Changing a nanobody against a tick PDZ protein

The target, a PDZ domain-containing protein from Ixodidae: MDGRMRVTVRRTKPVLGIAIEGGNNTSQQLPRIISIHDSGAASEAGGLQTGHVILEVQGVSTRRMSHGHVAKMIADAYYGSPGGVSLLVGQGPARPRRQSVMIVDD

The starting nanobody, numbered sequentially along its chain: QVQLQESGGGLVQPGGSLRLSCAASGSFSSDAVMGWYRQAPGKQREPVAISEVNLPPYYAEPVKGRFTISRDNAQNKVYLQMNSLKPEDTAVYYCWLYDFRGSSESWGQGTQVTVSS

This is the structural model for those sequences.
């Protein structure tokens, strides 16, 4: 089980309420959700969590998207249609560095 | 209670520019979302530009490249710079604020923008 799930955040609230980091042009090459506002549509929809990697936006893979491209596509999808934005999310290939393990050699 | 006060509307010729301003006062969180909606006669109110703090601004397709939203957080103001105006931009423009704290929307009274030769 790869832990992937599709979440559709319909425009049930006036605002989406997420923050993301990462993209093809950054060290975090797949975009990741870093916060979800309790009063936004993303929280109300359920299923999304801080730390989720965003694998697709609107059915389009994020592998080749810059941070700005991903963020703009999400905003445009959510605010541009009552159907909202569809995200495929998962834990990704691996979480970036668990804080419990660090290789200290130097 | 949040109060929103718009200014800057008016009559302008096609191709002209206007800058709308909105001052927000009252109690709301610093991450409140602000934006502009418009309503043309006989149509439903529609979003024009929305500035959610952690995302790039949203612009409705008919205004992309022509309109720019900006915020002055020190003065709690939001602006809409409208360039290359067209007759189809004629509408009442409403300042809008969403406060996450109360999951509540606030609206200004609206300012008329008329684009006509």

All structures and effects on binding here are a model's predictions, not measurements.

Step 1. The nanobody receives p.Tyr58His in CDR2 and p.Tyr98Val in CDR3. Tyr58 lies against the target's helical Asp76, Tyr79 and Gly80, while Tyr98 covers target Pro14 and Val15 and hydrogen-bonds to the Ser39 backbone. Predicted affinity is much lower, and no reliable complex emerges. Both replacements are smaller, so lost packing is plausible, but either could be responsible.

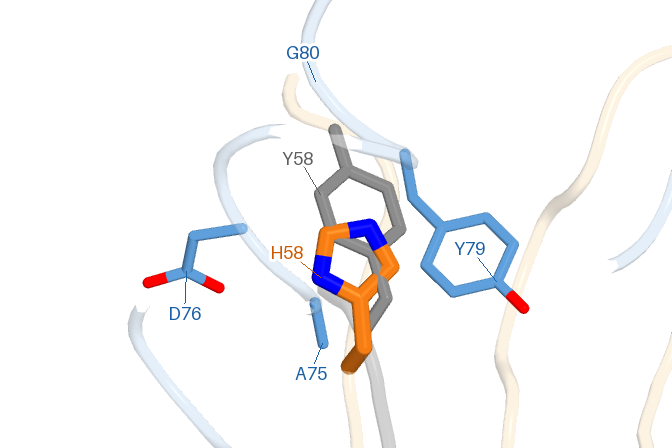
The p.Tyr58His change near Asp76, Tyr79 and Gly80, with the old side chain gray, the new one orange and target residues blue. These views use one predicted model apiece and draw its polar contacts as dashes; only those that persist from model to model count as bonds in the text.

Step 2. With the starting sequence still the working design, p.Tyr98Phe is paired with p.Ser103Asp, at a CDR3 serine that only grazes target Lys13 and Ser39. The pair is predicted to strengthen binding and is carried forward. Phe98 gives up the hydrogen bond but still covers Pro14 and Val15, and Asp103 forms a salt bridge with Lys13 and rests against Ser39. The charge pairing may explain the gain, though neither change is tested alone.

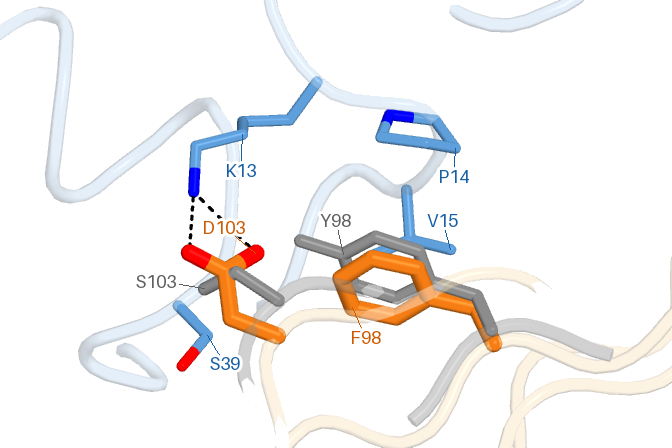
The changes p.Tyr98Phe and p.Ser103Asp beside target Lys13, Pro14, Val15 and Ser39.

Step 3. In CDR1, p.Asp31Asn replaces a residue that hydrogen-bonds to target His37, while p.Tyr58Leu replaces the ring on the target helix. The predicted effect is strongly negative. The model cannot place this variant with confidence, so the loss of charge and the loss of the ring both remain suspects.

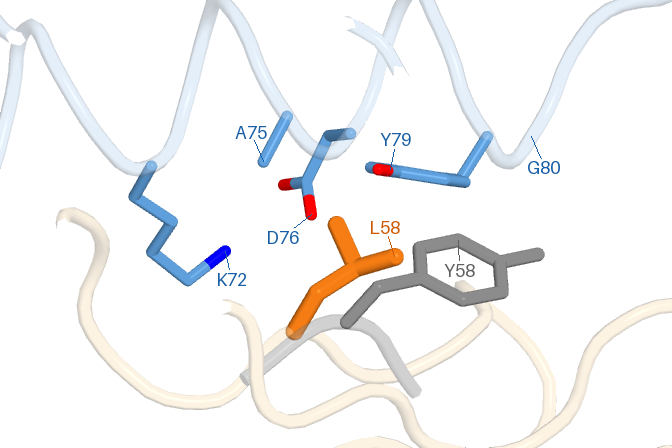
The p.Tyr58Leu change facing target Ala75, Asp76, Tyr79 and Gly80.

Step 4. A single change, p.Phe98Ile, alters the nanobody side chain covering target Pro14 and Val15. The modelled interaction gets much weaker, with no dependable binding geometry. Isoleucine is also hydrophobic, so shape probably matters: a flat ring may cover this loop in a way that a short, branched side chain cannot.

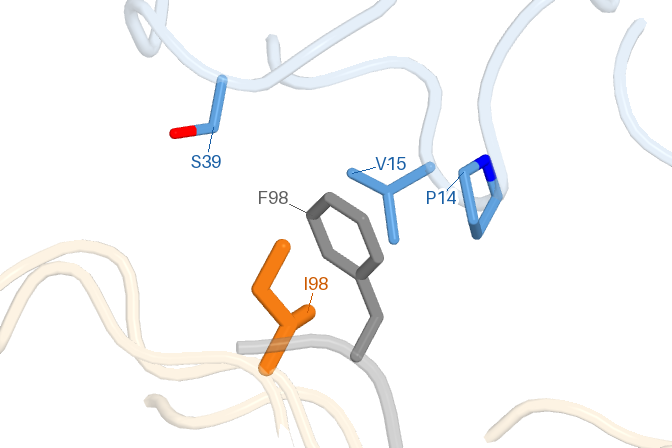
The p.Phe98Ile change beside target Pro14, Val15 and Ser39.

Step 5. The change p.Asn54Val falls in CDR2, where the asparagine leans on Ala19 of a target strand. It is predicted to weaken binding greatly. Val54 still touches Ala19, and nanobody Glu52 gains packing against target Tyr79, but Glu52 loses its hold on target Leu16, and the bond from nanobody Asp31 to His37 disappears. Valine branches close to the backbone, which may force the loop into a less suitable shape.

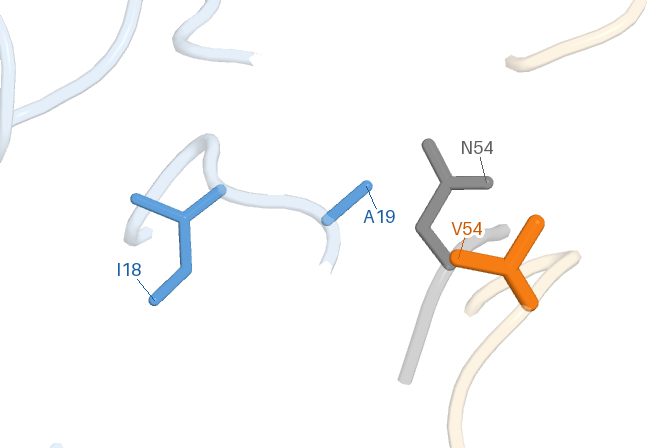
The p.Asn54Val change next to target Ile18 and Ala19.

Step 6. Here p.Asp31Glu lengthens the partner of target His37, and p.Phe100Gly removes a CDR3 ring that contacts target Val15, Gly17, His37 and Ser39. Predicted affinity is far lower, and the binding mode becomes uncertain. Glutamate keeps the charge, whereas glycine leaves a gap and loosens the loop, making position 100 the likelier cause.

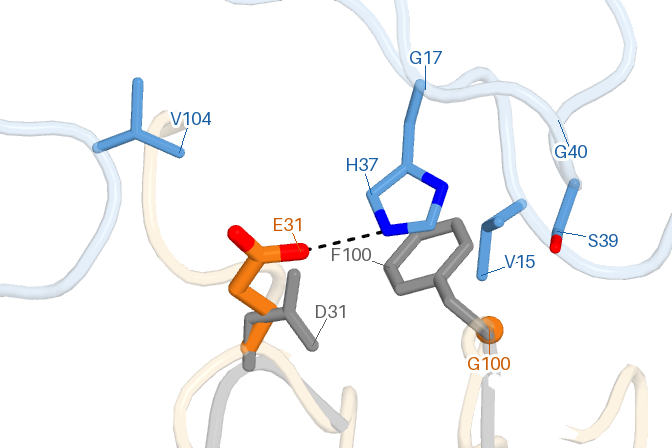
The changes p.Phe100Gly and p.Asp31Glu with target Val15, Gly17, His37 and Ser39.

Step 7. On its own, p.Asp31Leu puts a hydrocarbon side chain in place of the one bonded to target His37. This is predicted to be very harmful. Leu31 makes no lasting contact with the target, and nanobody Leu55 slips off target Leu16. Leucine cannot hydrogen-bond through its side chain, which suggests that the polar link to histidine helps seat the nanobody.

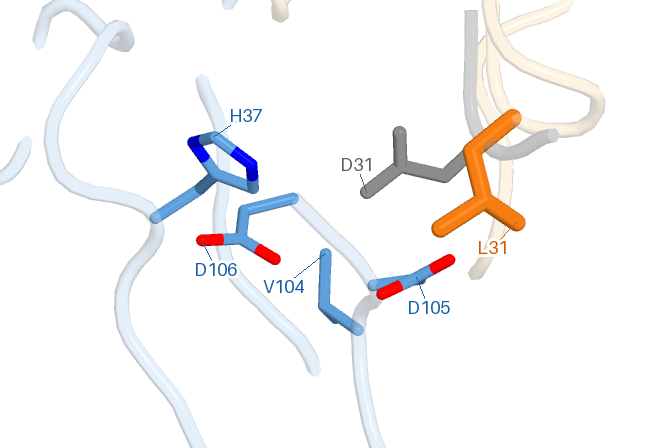
The p.Asp31Leu change near target His37 and Val104.

Step 8. Both changes are in CDR2: p.Leu55Ile, at a residue touching target Leu16 and Ala75, and p.Tyr58Glu, at the ring facing the helix. Together they are predicted to weaken binding sharply, and no convincing complex results. Glutamate could be repelled by target Asp76, and isoleucine's branching could fit poorly, but the two effects cannot be separated.

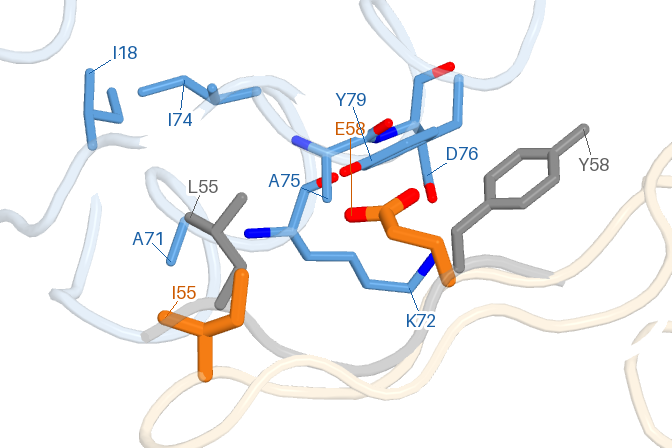
The changes p.Tyr58Glu and p.Leu55Ile, laid onto the earlier design's pose, near target Ile18, Ala75, Asp76 and Tyr79.

Step 9. This step combines p.Asp31Asn, opposite target His37, with p.Tyr58Phe, opposite target Asp76, Tyr79 and Gly80. The modelled interaction gets weaker. Asn31 only brushes His37, and Phe58 keeps Tyr79 and Gly80 but loses Asp76. The penalty is smaller than in step 3, which differs only in having leucine at 58, so an aromatic ring appears to suit this helix better.

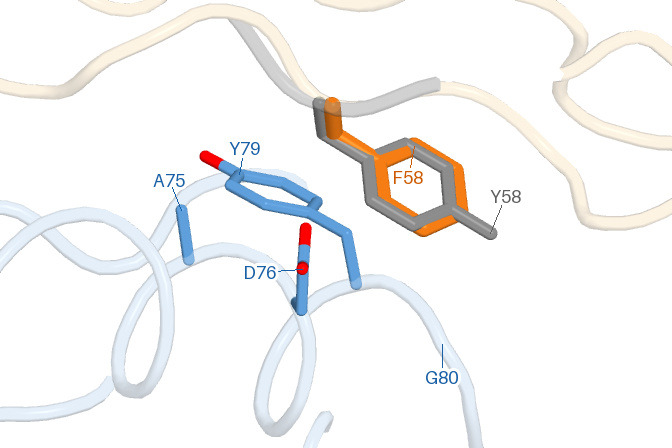
The p.Tyr58Phe change against target Ala75, Asp76, Tyr79 and Gly80.

Step 10. The change p.Asn54Val, beside target Ala19, is now joined by p.Asp103Gln, at the residue salt-bridged to target Lys13. The predicted effect is heavily negative, and the nanobody finds no well-defined position. Neutral glutamine cannot form the salt bridge, but Val54 is already damaging alone, so this says little about position 103.

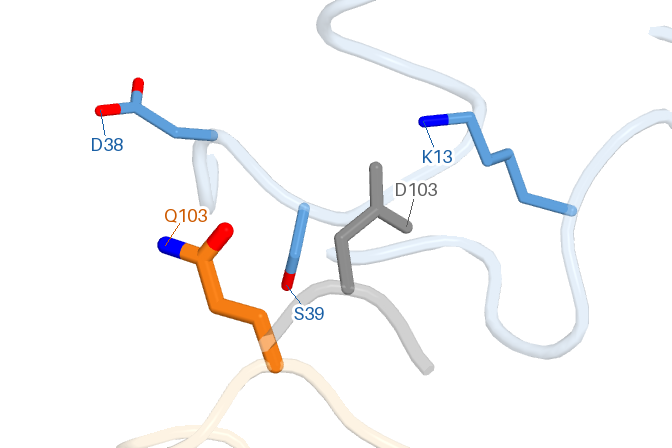
The p.Asp103Gln change near target Lys13, Asp38 and Ser39.

Step 11. In CDR2, p.Pro56Ala replaces a proline resting on the target's helical Ala71 and Lys72. The change is predicted to be helpful and joins the working design. Ala56 keeps the same partners, and neighbouring Leu55 now reaches target Ile74. Removing proline's backbone constraint may let the loop settle closer to the hydrophobic side of the helix.

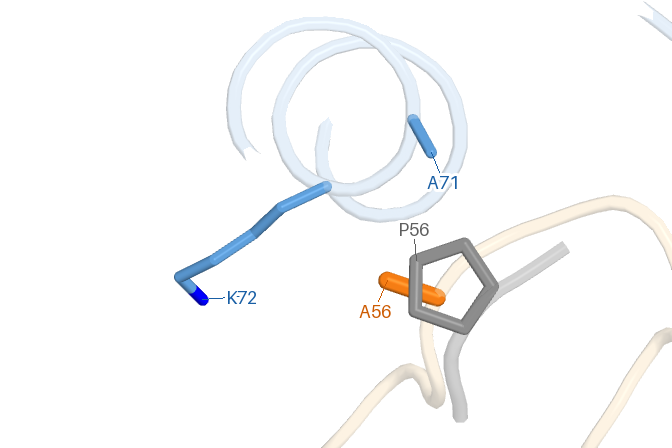
The p.Pro56Ala change beside target Ala71 and Lys72.

Step 12. The changes p.Phe98Tyr and p.Phe100Asp both fall in CDR3. Phe98 now touches target Pro14, Val15 and Ser39, while Phe100 lies on Val15, Gly17 and His37 and bonds to Ser39 through its backbone. Predicted affinity drops steeply. Asp100 keeps that bond and adds one to His37, but abandons Val15 and Gly17. Tyr98 loses Ser39, nanobody Asp31 loses His37, and Leu55 loses Ile74. Since the starting design accommodates Tyr98, the missing ring at 100 is the more probable cause.

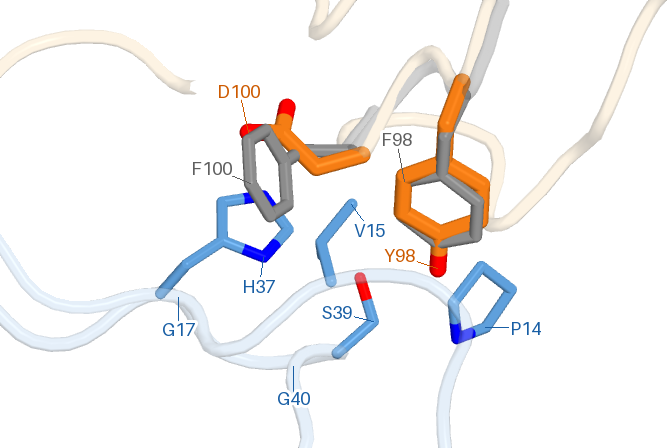
The changes p.Phe100Asp and p.Phe98Tyr among target Pro14, Val15, Gly17, His37 and Ser39.

Step 13. The nanobody takes p.Tyr58Ile, at the ring now on target Tyr79 and Gly80, and p.Phe100Val, at the ring on target Val15, Gly17 and His37. The modelled interaction gets far weaker, without a trustworthy arrangement of the chains. As in step 4, branched hydrocarbons seem poor substitutes for rings, though the cost of each is unknown.

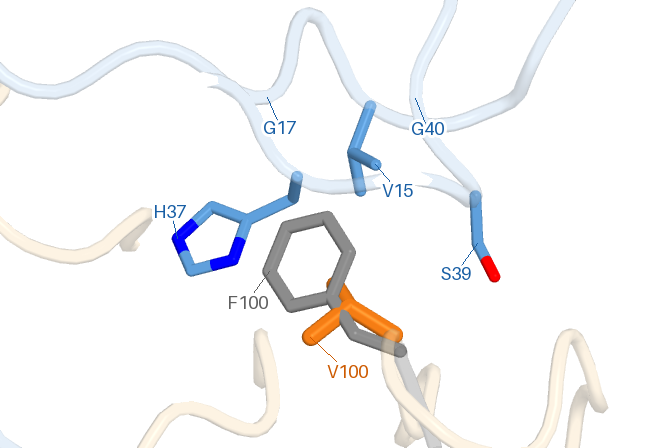
The p.Phe100Val change near target Val15, Gly17, His37 and Ser39.

Step 14. In CDR2, p.Ile50Asp alters a residue packed against target Tyr79, and p.Glu52Phe alters one that hydrogen-bonds to Tyr79 and to the backbone of target Leu16 and Gly17. The pair is predicted to be severely harmful, leaving the complex unresolved. Both changes invert the local chemistry, probably putting charge at a nonpolar contact and a bulky ring where backbone groups need a polar partner.

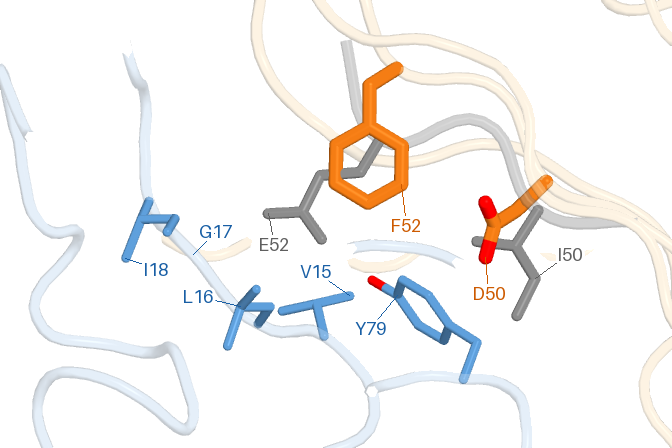
The changes p.Glu52Phe and p.Ile50Asp, laid onto the earlier design's pose, near target Leu16, Gly17 and Tyr79.

Step 15. Within CDR1, p.Ser29Gly affects a residue with no persistent target contact, and p.Asp31Glu affects the partner of target His37. Predicted affinity is essentially unchanged, and the working design stays as it is. Gly29 remains out of contact, while Glu31 keeps the hydrogen bond and also packs against His37. Either acid seems to serve, which further implicates Gly100 in step 6.

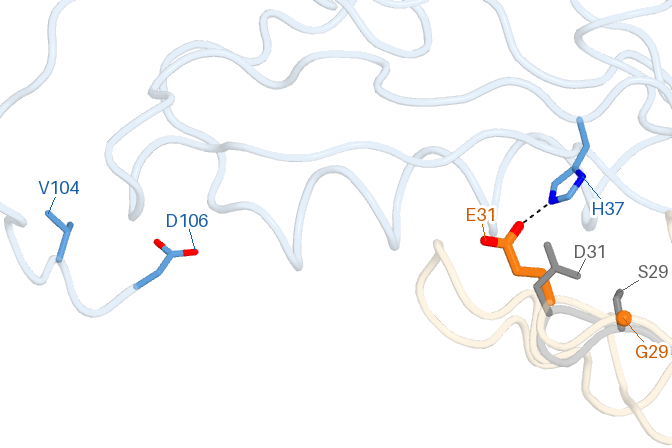
The changes p.Asp31Glu and p.Ser29Gly near target His37, Val104 and Asp106.

Step 16. In CDR2, p.Val53Ile enlarges a residue that does not regularly meet the target, and p.Asn54Gly trims the one leaning on target Ala19. The predicted effect is positive, and both are kept. Ile53 lightly touches target Ile18 and Ala19, and Gly54 forms a backbone-to-backbone hydrogen bond with target Ile20. Nanobody Tyr58 gains Ala75, although Glu52, Leu55 and Trp96 each shed some packing. Glycine's flexibility may allow a close approach to the strand that valine hinders, but Ile53 could share the credit.

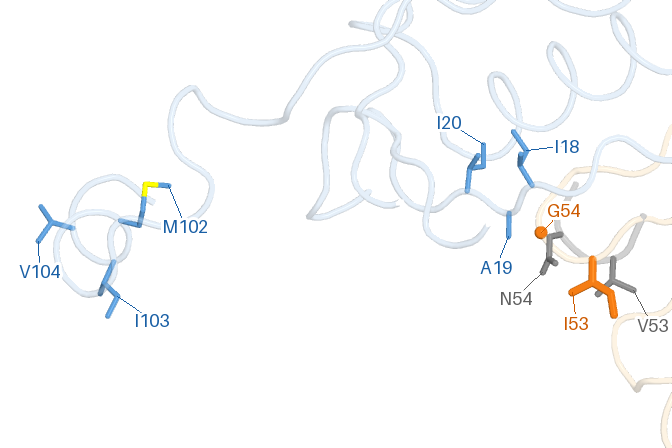
The changes p.Asn54Gly and p.Val53Ile along target Ile18, Ala19 and Ile20.

The best design overall carries p.Val53Ile, p.Asn54Gly, p.Pro56Ala, p.Tyr98Phe and p.Ser103Asp. Its interface is modelled with confidence, and its predicted affinity is much higher than at the start.

Its sequence: QVQLQESGGGLVQPGGSLRLSCAASGSFSSDAVMGWYRQAPGKQREPVAISEIGLAPYYAEPVKGRFTISRDNAQNKVYLQMNSLKPEDTAVYYCWLFDFRGDSESWGQGTQVTVSS

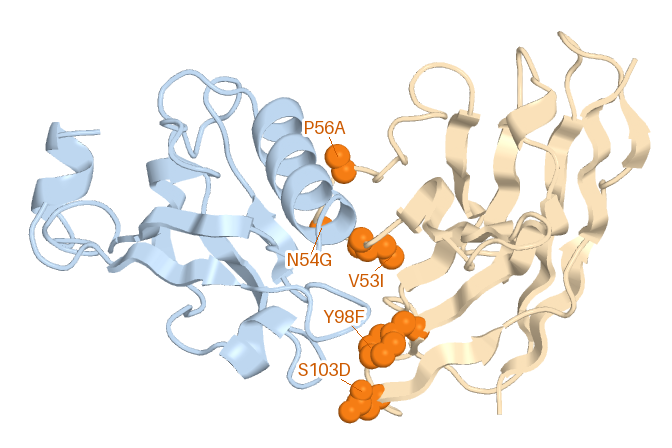
The whole final complex, with the target pale blue, the nanobody pale orange and side chains that differ from the start as orange spheres.

Against the target's loops, the predictions favor aromatic rings at nanobody positions 98 and 100, covering Pro14, Val15, Gly17 and His37, with Val33 and Trp96 also on Val15. They favor acids at nanobody position 31, facing His37, and at 103, facing Lys13. The best design also retains Glu52 to bond with the target's Leu16 and Gly17 backbone and with Tyr79.

Along the target's strand and helix, the predictions favor small residues at nanobody positions 54 and 56, with Leu55 reaching target Leu16 and Ile74, and Ile50 and Tyr58 against target Tyr79. The evidence for 50, 52, 54, 55, 58, 100 and 103 rests largely on paired changes, and 33 and 96 are never varied. The clearest things to avoid are leucine at 31, valine at 54 and isoleucine at 98. More broadly, every variant that gives up a ring at 58, 98 or 100 for a smaller or non-aromatic side chain is predicted to bind much more weakly.